User: The target is a thioredoxin from Pseudomonadota, and the binder is an antibody Fv.

Target: MADTSVPDFFQRFPMERVTTGELDAELARDDDRIVILFLWGRDCPNCDIAKRQILLTPERFAWPEVRWLHDNVYDDPKMATRFGLHGIPALFVFHRGKKLGRITSWPGADAFVDAVNRQIAATGATA

Starting Fv: VH: EVQLVESGGGLMRPGGSLKLSCAASGFYFIVWIMSWVRQTPEKRLEWVAYIRKGSSNAYYADTEKGRFTISRDNAKNTLYLQLSSLKIEDTAMYYCVRANDPSFTNAYWGQGTSVTVSS VL: DIKMTQSPSSMYASLGERVTFTCKASQDIKNELSWFQQRPGKSPKTLIYRASRLHDGVPSRFSGSGSGQDYSLTISSLEYEDMGVYFCLQSKSVPFTFGGGTKLELK

Co-folded model of the target and the binder:
């Protein structure tokens, strides 16, 4: 049975949980924001580093042009299969249903923020 | 634990002004969208306004006709609603609402503060 | 503005009964619909968002369905604590608008 409690991180920073079966519908929304899908799981030190760094400066990660989704791949292993995951954390970037890329391993807060800012500029995504 | 505590309501005459506050705790206030919703004495719910993180992007219902101003003080974790030129029809319970999307995704409602406008 | 029409305005039902409320939008709202419950003397609480997704902590006896202009909330087996008023909200377009509510009472 999946534990329905929400990890403390997701109570503090807004990301919407999405399952494998829900993902296509969420990506097909008429929404011009960039989607970042954060895939994580329990007992993942690098996932914890990413979460901790986001909570140090959460305003840097709350772009109006970005919509955050997340999924726990231990609870939803079909998501790991869908993206051919070999490890977590993994972050996938989409715009208007098109996958733009993936970030394997957390690259650190500054590098991540720079990468997302470049994607916002390149796509012209709007809030 | 997420908490939203509204205050500042009261009894007012038409034409008066009032500033409502909503104190937030248990989450990083600055990264959430904040809204005001009111419930009339007839129990109808009316969306009043929302405000994004630290932006000039505040949105209002047409019924207030420029009389209300939503604002936030992110350093104090407090949401405000300035009510001006009050009318009898502004009588309502005013609720503070936190969400992660303007579409009220993952919404959390406070307990409300009462505003009564009567002659 | 998008008008939201809820039906019925009130209903009586027995414990254990399956009940369904409806909410109709004046135009396509692309599943940007939420359902809220307000128990007597309490503030509203979120039940469902995006037409069909259960908010955290909401019992599985609640479910939402629909698309386009027509949406429904179902309680599969009514419990005593389910008494109250149920509201829908469209958040497709500003201004966001609520339905008039459905009051649920025990027989």
């Amino acid at each position: 049975m999946a534990d329905t409690s929400v990890p403390d991180f997701f109570q503090r920073f807004p990301m919407e949980r999405v399952t494998t079966g829900e993902l296509d519908a969420e990506l097909a929304r008429d929404d011009d924001r960039i989607v970042i899908l954060f895939l994580w799981g329990r007992d993942c030190p690098n996932c914890d580093i990413a979460k901790r760094q986001i909570l140090l400066t959460p305003e840097r990660f709350a772009w109006p042009e970005v919509r955050w989704l997340h999924d726990n791949v231990y609870d939803d292993p079909k998501m790991a299969t869908r993206f051919g995951l070999h490890g977590i954390p993994a972050l996938f970037v989409f715009h208007r249903g098109k996958k733009l890329g993936r970030i394997t391993s957390w690259p650190g807060a500054d590098a991540f923020v720079d990468a997302v800012n470049r994607q916002i500029a390149a796509t012209g995504a709007t809030a | 634990e997420v908490q939203l505590v509204e205050s500042g309501g009261g009894l007012m005459r038409p034409g008066g002004s009032l500033k409502l506050s909503c104190a937030a705790s248990g989450f990083y206030f600055i990264v959430w969208i904040m809204s005001w919703v009111r419930q009339t004495p007839e129990k109808r719910l009316e969306w009043v306004a929302y405000i994004r993180k630290g932006s000039s992007n505040a949105y209002y219902a047409d019924t207030e006709k420029g009389r209300f101003t939503i604002s936030r003080d992110n350093a104090k974790n407090t949401l405000y609603l300035q009510l001006s030129s009050l009318k009898i029809e502004d009588t309502a319970m005013y609720y503070c609402v936190r969400a992660n999307d303007p579409s009220f995704t993952n919404a959390y409602w406070g307990q409300g503060t009462s505003v009564t406008v009567s002659s | 503005d998008i008008k939201m029409t809820q039906s019925p305005s009130s209903m009586y039902a027995s414990l254990g009964e399956r009940v369904t409320f409806t909410c109709k939008a004046s135009q396509d709202i692309k599943n940007e619909l939420s359902w809220f419950q307000q128990r007597p003397g309490k503030s509203p609480k979120t039940l469902i968002y995006r037409a069909s997704r259960l908010h955290d902590g909401v019992p599985s006896r609640f479910s939402g369905s629909g698309s386009g202009q027509d949406y429904s909330l179902t309680i599969s087996s009514l419990e005593y604590e389910d008494m109250g008023v149920y509201f829908c909200l469209q958040s497709k377009s500003v201004p966001f608008t609520f339905g008039g509510g459905t009051k649920l009472e025990l027989k």

Where is the site?

Expert: The heavy chain meets a target patch around Arg12, Pro14 and Pro58, while the light chain faces the charged Glu16, Glu26 and Arg29. Numbering is sequential along each chain, and antibody residues are marked heavy or light. All structures and outcomes here are model predictions, so experiments could tell a different story.

User: Heavy Val31 rests against target Phe13, Pro14, Pro58 and Ala62, and light Arg50 forms salt bridges with Glu16 and Glu26. Should we expect heavy Val31Tyr/light Arg50Asp to improve the binder?

Expert: No, expect a steep decline, with no reliable binding pose. Tyrosine may crowd the patch, and aspartate may repel the glutamates, but their effects cannot be separated. The starting design remains the parent sequence, the best so far.

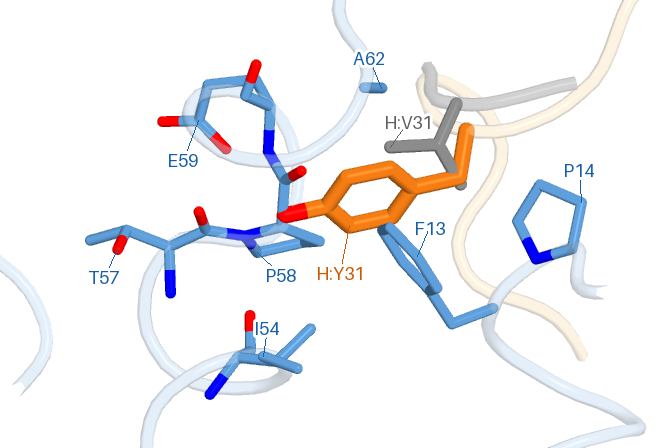
Heavy Val31Tyr overlaid on the earlier pose near target Phe13, Pro14, Pro58 and Ala62, with the old side chain gray, the new one orange and target residues blue. The close-ups each come from a single predicted structure, whose polar contacts are dashed; the text goes by what most predictions agree on, which may be fewer bonds.

User: Heavy Asn100 touches target Pro14, and light Asp56 touches Val6. What is the expected effect of heavy Asn100Val/light Asp56Arg?

Expert: Essentially none, so neither is kept. Heavy Val100 still touches Pro14, while light Arg56 finds no lasting partner, suggesting that the Val6 contact matters little.

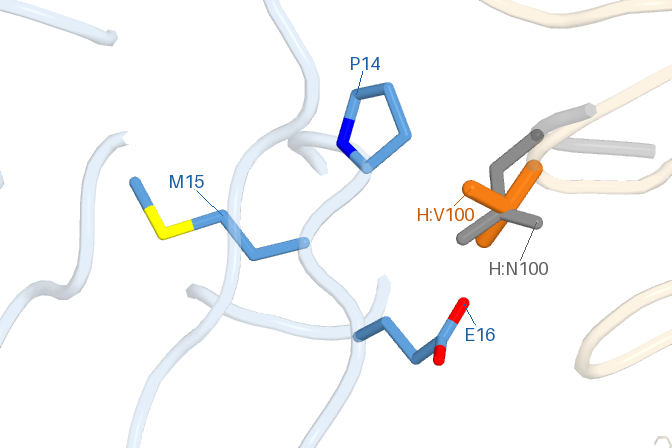
Heavy Asn100Val beside target Pro14, Met15 and Glu16.

User: Light Ser93 has no stable target contact. Does light Ser93Lys do anything to binding?

Expert: Not really; it is predicted to be neutral and is dropped. The lysine does not engage the target either, which probably explains why.

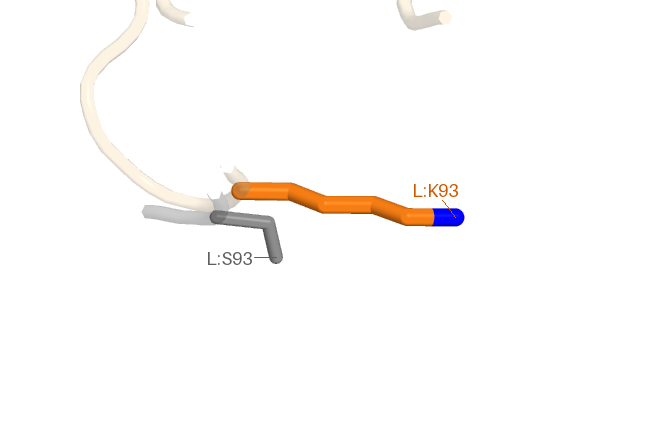
Light Ser93Lys, with no target residue close enough to draw.

User: Heavy Ser103, in CDR-H3, also lacks a stable contact. Would heavy Ser103Arg be a step backward?

Expert: No, it is a large predicted step forward, and this design becomes the parent sequence. The arginine hydrogen-bonds to the backbone of target Asp30, while heavy Asp101 gains a salt bridge with Arg29 and heavy Thr105 contacts Glu16. Its reach probably anchors the loop, outweighing the nearby positive charge of Arg29.

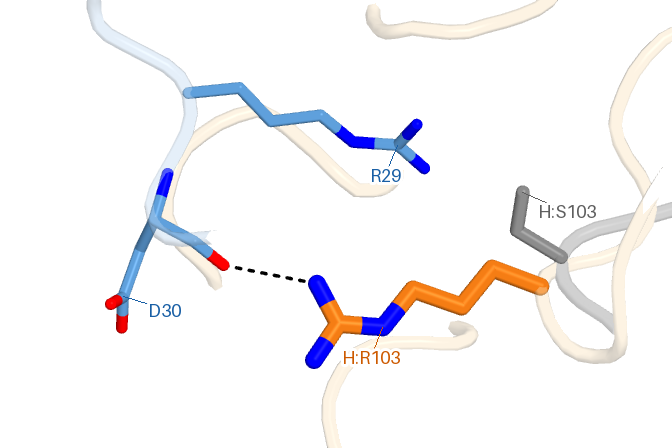
Heavy Ser103Arg beside target Arg29 and Asp30.

User: Heavy Tyr28 lies against target Arg12, Leu55 and Pro58, with a backbone-to-backbone hydrogen bond to Arg12. Is binding preserved with heavy Tyr28Phe?

Expert: Yes, predicted binding is essentially preserved. Phenylalanine makes the same contacts, so the hydroxyl seems dispensable. The parent sequence is unchanged.

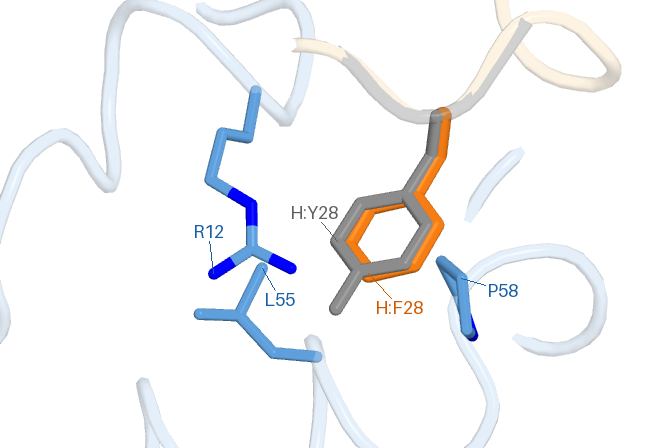
Heavy Tyr28Phe beside target Arg12, Leu55 and Pro58.

User: Heavy Trp32 covers target Arg12, Phe13 and Pro14 and hydrogen-bonds to the Arg12 backbone. Should we expect an improvement from heavy Tyr28Phe/Trp32Phe?

Expert: Yes, improvement is expected, and both are carried forward. Heavy Phe32 keeps the packing without that hydrogen bond, while heavy Asn100 and Thr105 gain hydrogen bonds to target Glu16 and Arg29, respectively. Since Tyr28Phe alone is neutral, the gain likely comes from Trp32Phe or the pairing. A smaller ring may let CDR-H3 settle better.

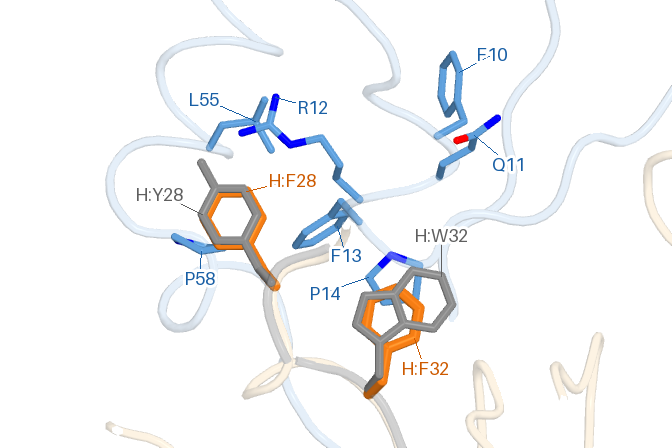
Heavy Tyr28Phe/Trp32Phe beside target Arg12, Phe13, Pro14, Leu55 and Pro58.

User: Heavy Ile30 has no consistent contact. Light Arg53 forms salt bridges with target Glu22 and Glu26 and hydrogen-bonds to the Arg17 backbone. What should heavy Ile30Tyr/light Arg53Tyr do?

Expert: It is expected to diminish binding sharply, so neither is kept. Heavy Tyr30 reaches target Glu59, and light Tyr53 hydrogen-bonds to Glu26, but the salt bridges disappear and heavy Phe27 loses contact with Arg12. Lost charge, added bulk or both could be responsible.

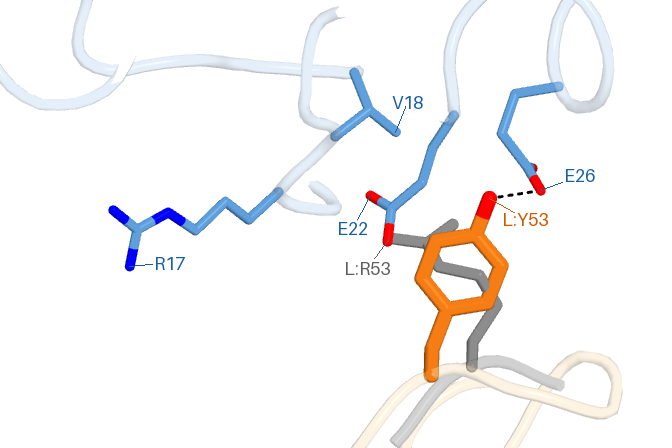
Light Arg53Tyr beside target Arg17, Glu22 and Glu26.

User: Heavy Lys53 only grazes target Glu59 and Ala62, while heavy Arg103 holds the Asp30 backbone. Does heavy Lys53Ser/Arg103Gln affect binding?

Expert: Yes, it weakens predicted binding, and the parent sequence stays. Heavy Ser53 makes no lasting contact, and heavy Gln103 merely brushes target Arg29. The hydrogen bonds from heavy Asn100 and Thr105 also vanish. Losing the arginine anchor is a plausible cause, though Lys53Ser may contribute.

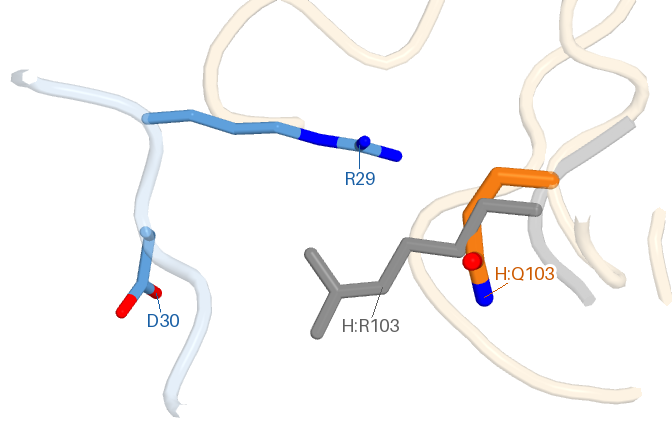
Heavy Arg103Gln beside target Arg29 and Asp30.

User: Heavy Thr105 touches target Glu16 and hydrogen-bonds to Arg29, near where heavy Arg103 meets Asp30. Would heavy Arg103Asp/Thr105Tyr be a step backward?

Expert: Yes, predicted binding worsens greatly, and both are dropped. Heavy Tyr105 still touches Glu16 and hydrogen-bonds to the target's Arg17 backbone, but heavy Asp103 has no partner. Heavy Phe27 and Phe28 also loosen their hold on target Arg12, suggesting that the pair disturbs the wider interface.

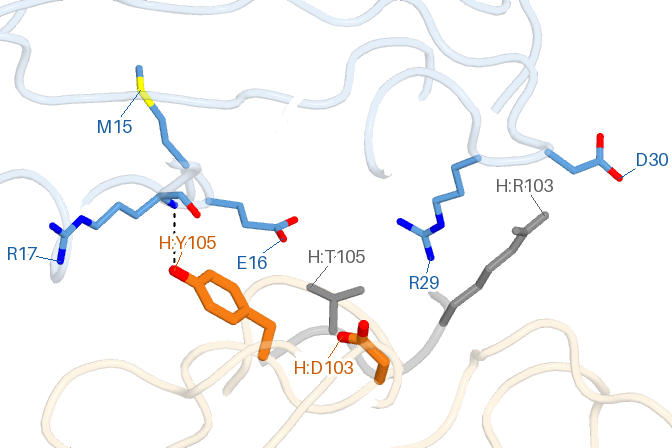
Heavy Arg103Asp/Thr105Tyr beside target Glu16, Arg17, Arg29 and Asp30.

User: Light Arg53 pairs with target Glu22 and Glu26. Is binding preserved with light Arg53Asp?

Expert: No, predicted binding is greatly reduced, and no convincing pose emerges. Aspartate would face acidic side chains, probably turning attraction into repulsion. Together with the tyrosine design, this suggests a need for positive charge here. The arginine stays.

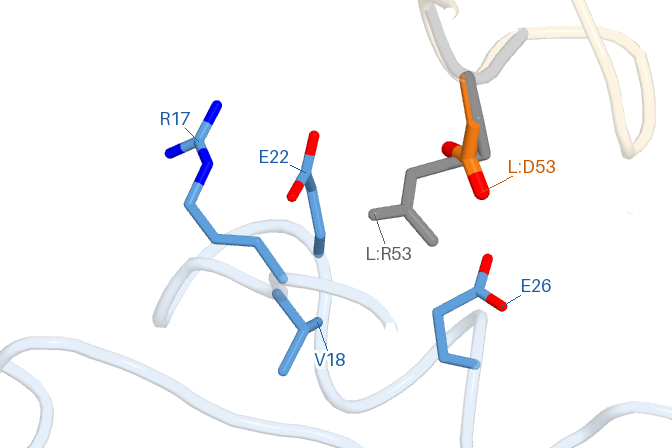
Light Arg53Asp overlaid on the earlier pose near target Arg17, Glu22 and Glu26.

User: Heavy Arg52 just skims target Ala127. Should we expect heavy Arg52Lys to improve the binder?

Expert: No, expect no meaningful change, so it is not adopted. Lysine keeps both the charge and the glancing contact, and this peripheral position seems to accept either residue.

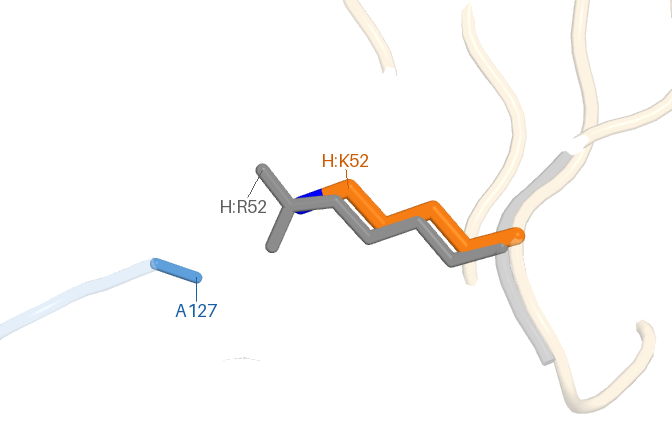
Heavy Arg52Lys beside target Ala127.

User: Heavy Phe27 leans on target Arg12. What is the expected effect of heavy Phe27Asp?

Expert: It is expected to diminish binding severely and is discarded. Aspartate does form a salt bridge with Arg12, but heavy Phe28, Arg98 and Asn100 lose their hydrogen bonds to the target. The ring may support the shape of CDR-H1 in a way that a charge pair cannot.

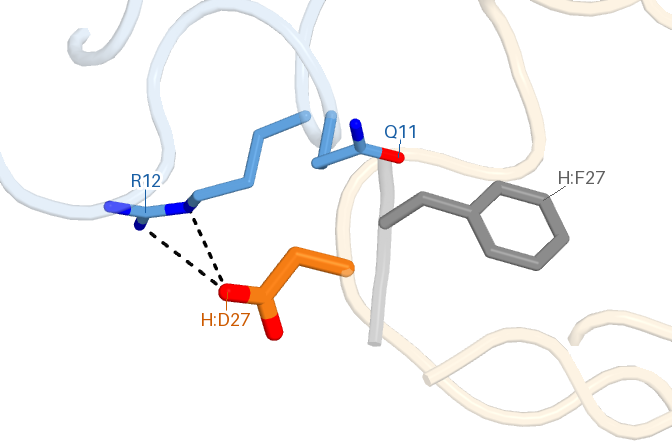
Heavy Phe27Asp beside target Gln11 and Arg12.

User: Heavy Ile30 makes no regular contact with the target. Does heavy Ile30Ala do anything?

Expert: Yes, it strengthens predicted binding, giving a new parent sequence. Heavy Ala30 and Val31 now both touch target Glu59, and heavy Asn106 contacts Glu16. Less bulk may let the loop sit closer, which also fits the poor showing of the design with tyrosine here.

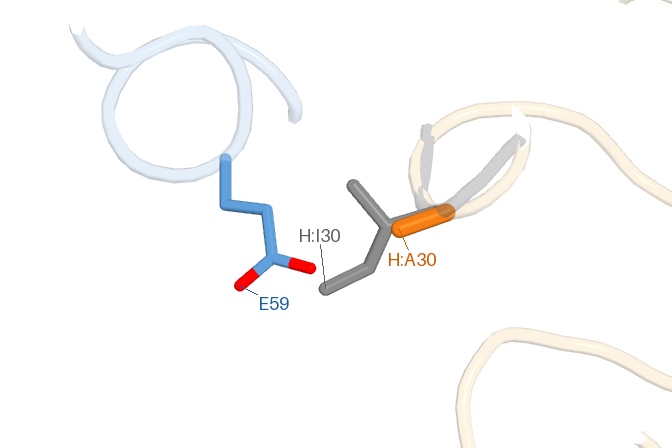
Heavy Ile30Ala beside target Glu59.

User: Heavy Arg98 hydrogen-bonds to the backbone of target Gln11. Would heavy Arg98His be a step backward?

Expert: Yes, predicted binding worsens markedly, so arginine stays. Histidine makes no lasting contact, probably because it is too short. Heavy Asn100 also lets go of target Glu16, and heavy Asp101 no longer rests against Arg33, so the arginine may help position CDR-H3.

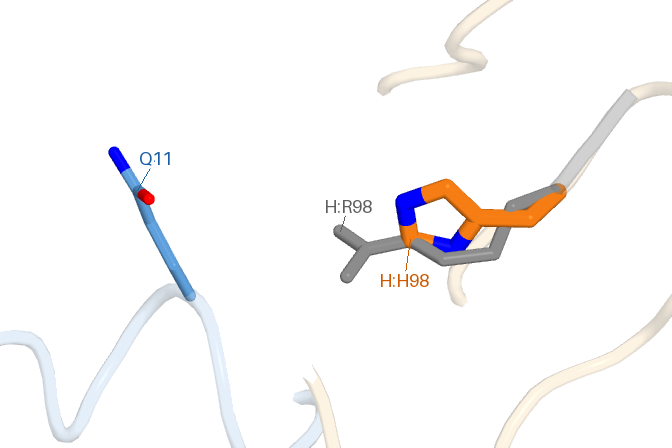
Heavy Arg98His beside target Gln11.

User: Heavy Phe27 still sits against target Arg12. Is binding preserved with heavy Phe27Tyr?

Expert: No, predicted binding is reduced, though less than with aspartate, and phenylalanine stays. Tyrosine keeps the Arg12 contact, while heavy Asn106 loses its hold on target Glu16. The local contacts do not explain this, but both substitutions suggest that added polarity is unwelcome here.

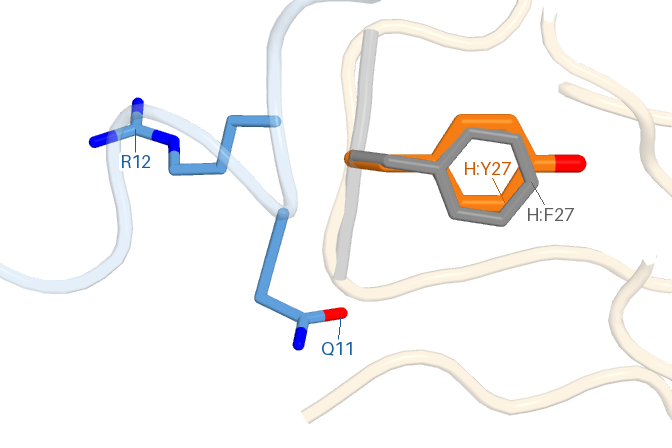
Heavy Phe27Tyr beside target Gln11 and Arg12.

User: Which design is best overall?

Expert: The one carrying heavy Tyr28Phe/Ile30Ala/Trp32Phe/Ser103Arg, with the light chain unchanged. It is predicted to bind far better than the start, with a confidently modelled interface.

Final Fv: VH: EVQLVESGGGLMRPGGSLKLSCAASGFFFAVFIMSWVRQTPEKRLEWVAYIRKGSSNAYYADTEKGRFTISRDNAKNTLYLQLSSLKIEDTAMYYCVRANDPRFTNAYWGQGTSVTVSS VL: DIKMTQSPSSMYASLGERVTFTCKASQDIKNELSWFQQRPGKSPKTLIYRASRLHDGVPSRFSGSGSGQDYSLTISSLEYEDMGVYFCLQSKSVPFTFGGGTKLELK

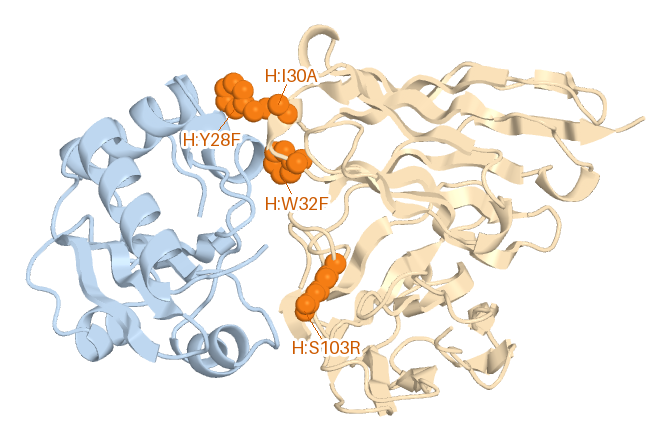
The final complex, with the target pale blue, the binder pale orange and side chains that differ from the start as orange spheres.

User: What does this target want from a binder?

Expert: The predictions favor a nonpolar CDR-H1 over the target patch from Arg12 to Pro14 and around Pro58: phenylalanine at heavy 27 and 32, either phenylalanine or tyrosine at heavy 28, and a small residue at heavy 30, with heavy Val31 retained.

In CDR-H3, they favor arginines at heavy 98 and 103, reaching the target backbone at Gln11 and Asp30. Heavy Asn100, Asp101, Thr105 and Asn106 supply polar partners for target Glu16, Arg29 and Arg33, though their individual value is untested. The acidic patch at target Glu22 and Glu26 appears to want positive charge at light 53, and probably at light 50.

The predictions argue against acids facing that patch, shortening the anchoring arginines, bulk at heavy 30 and polar groups at heavy 27, even when a new salt bridge results.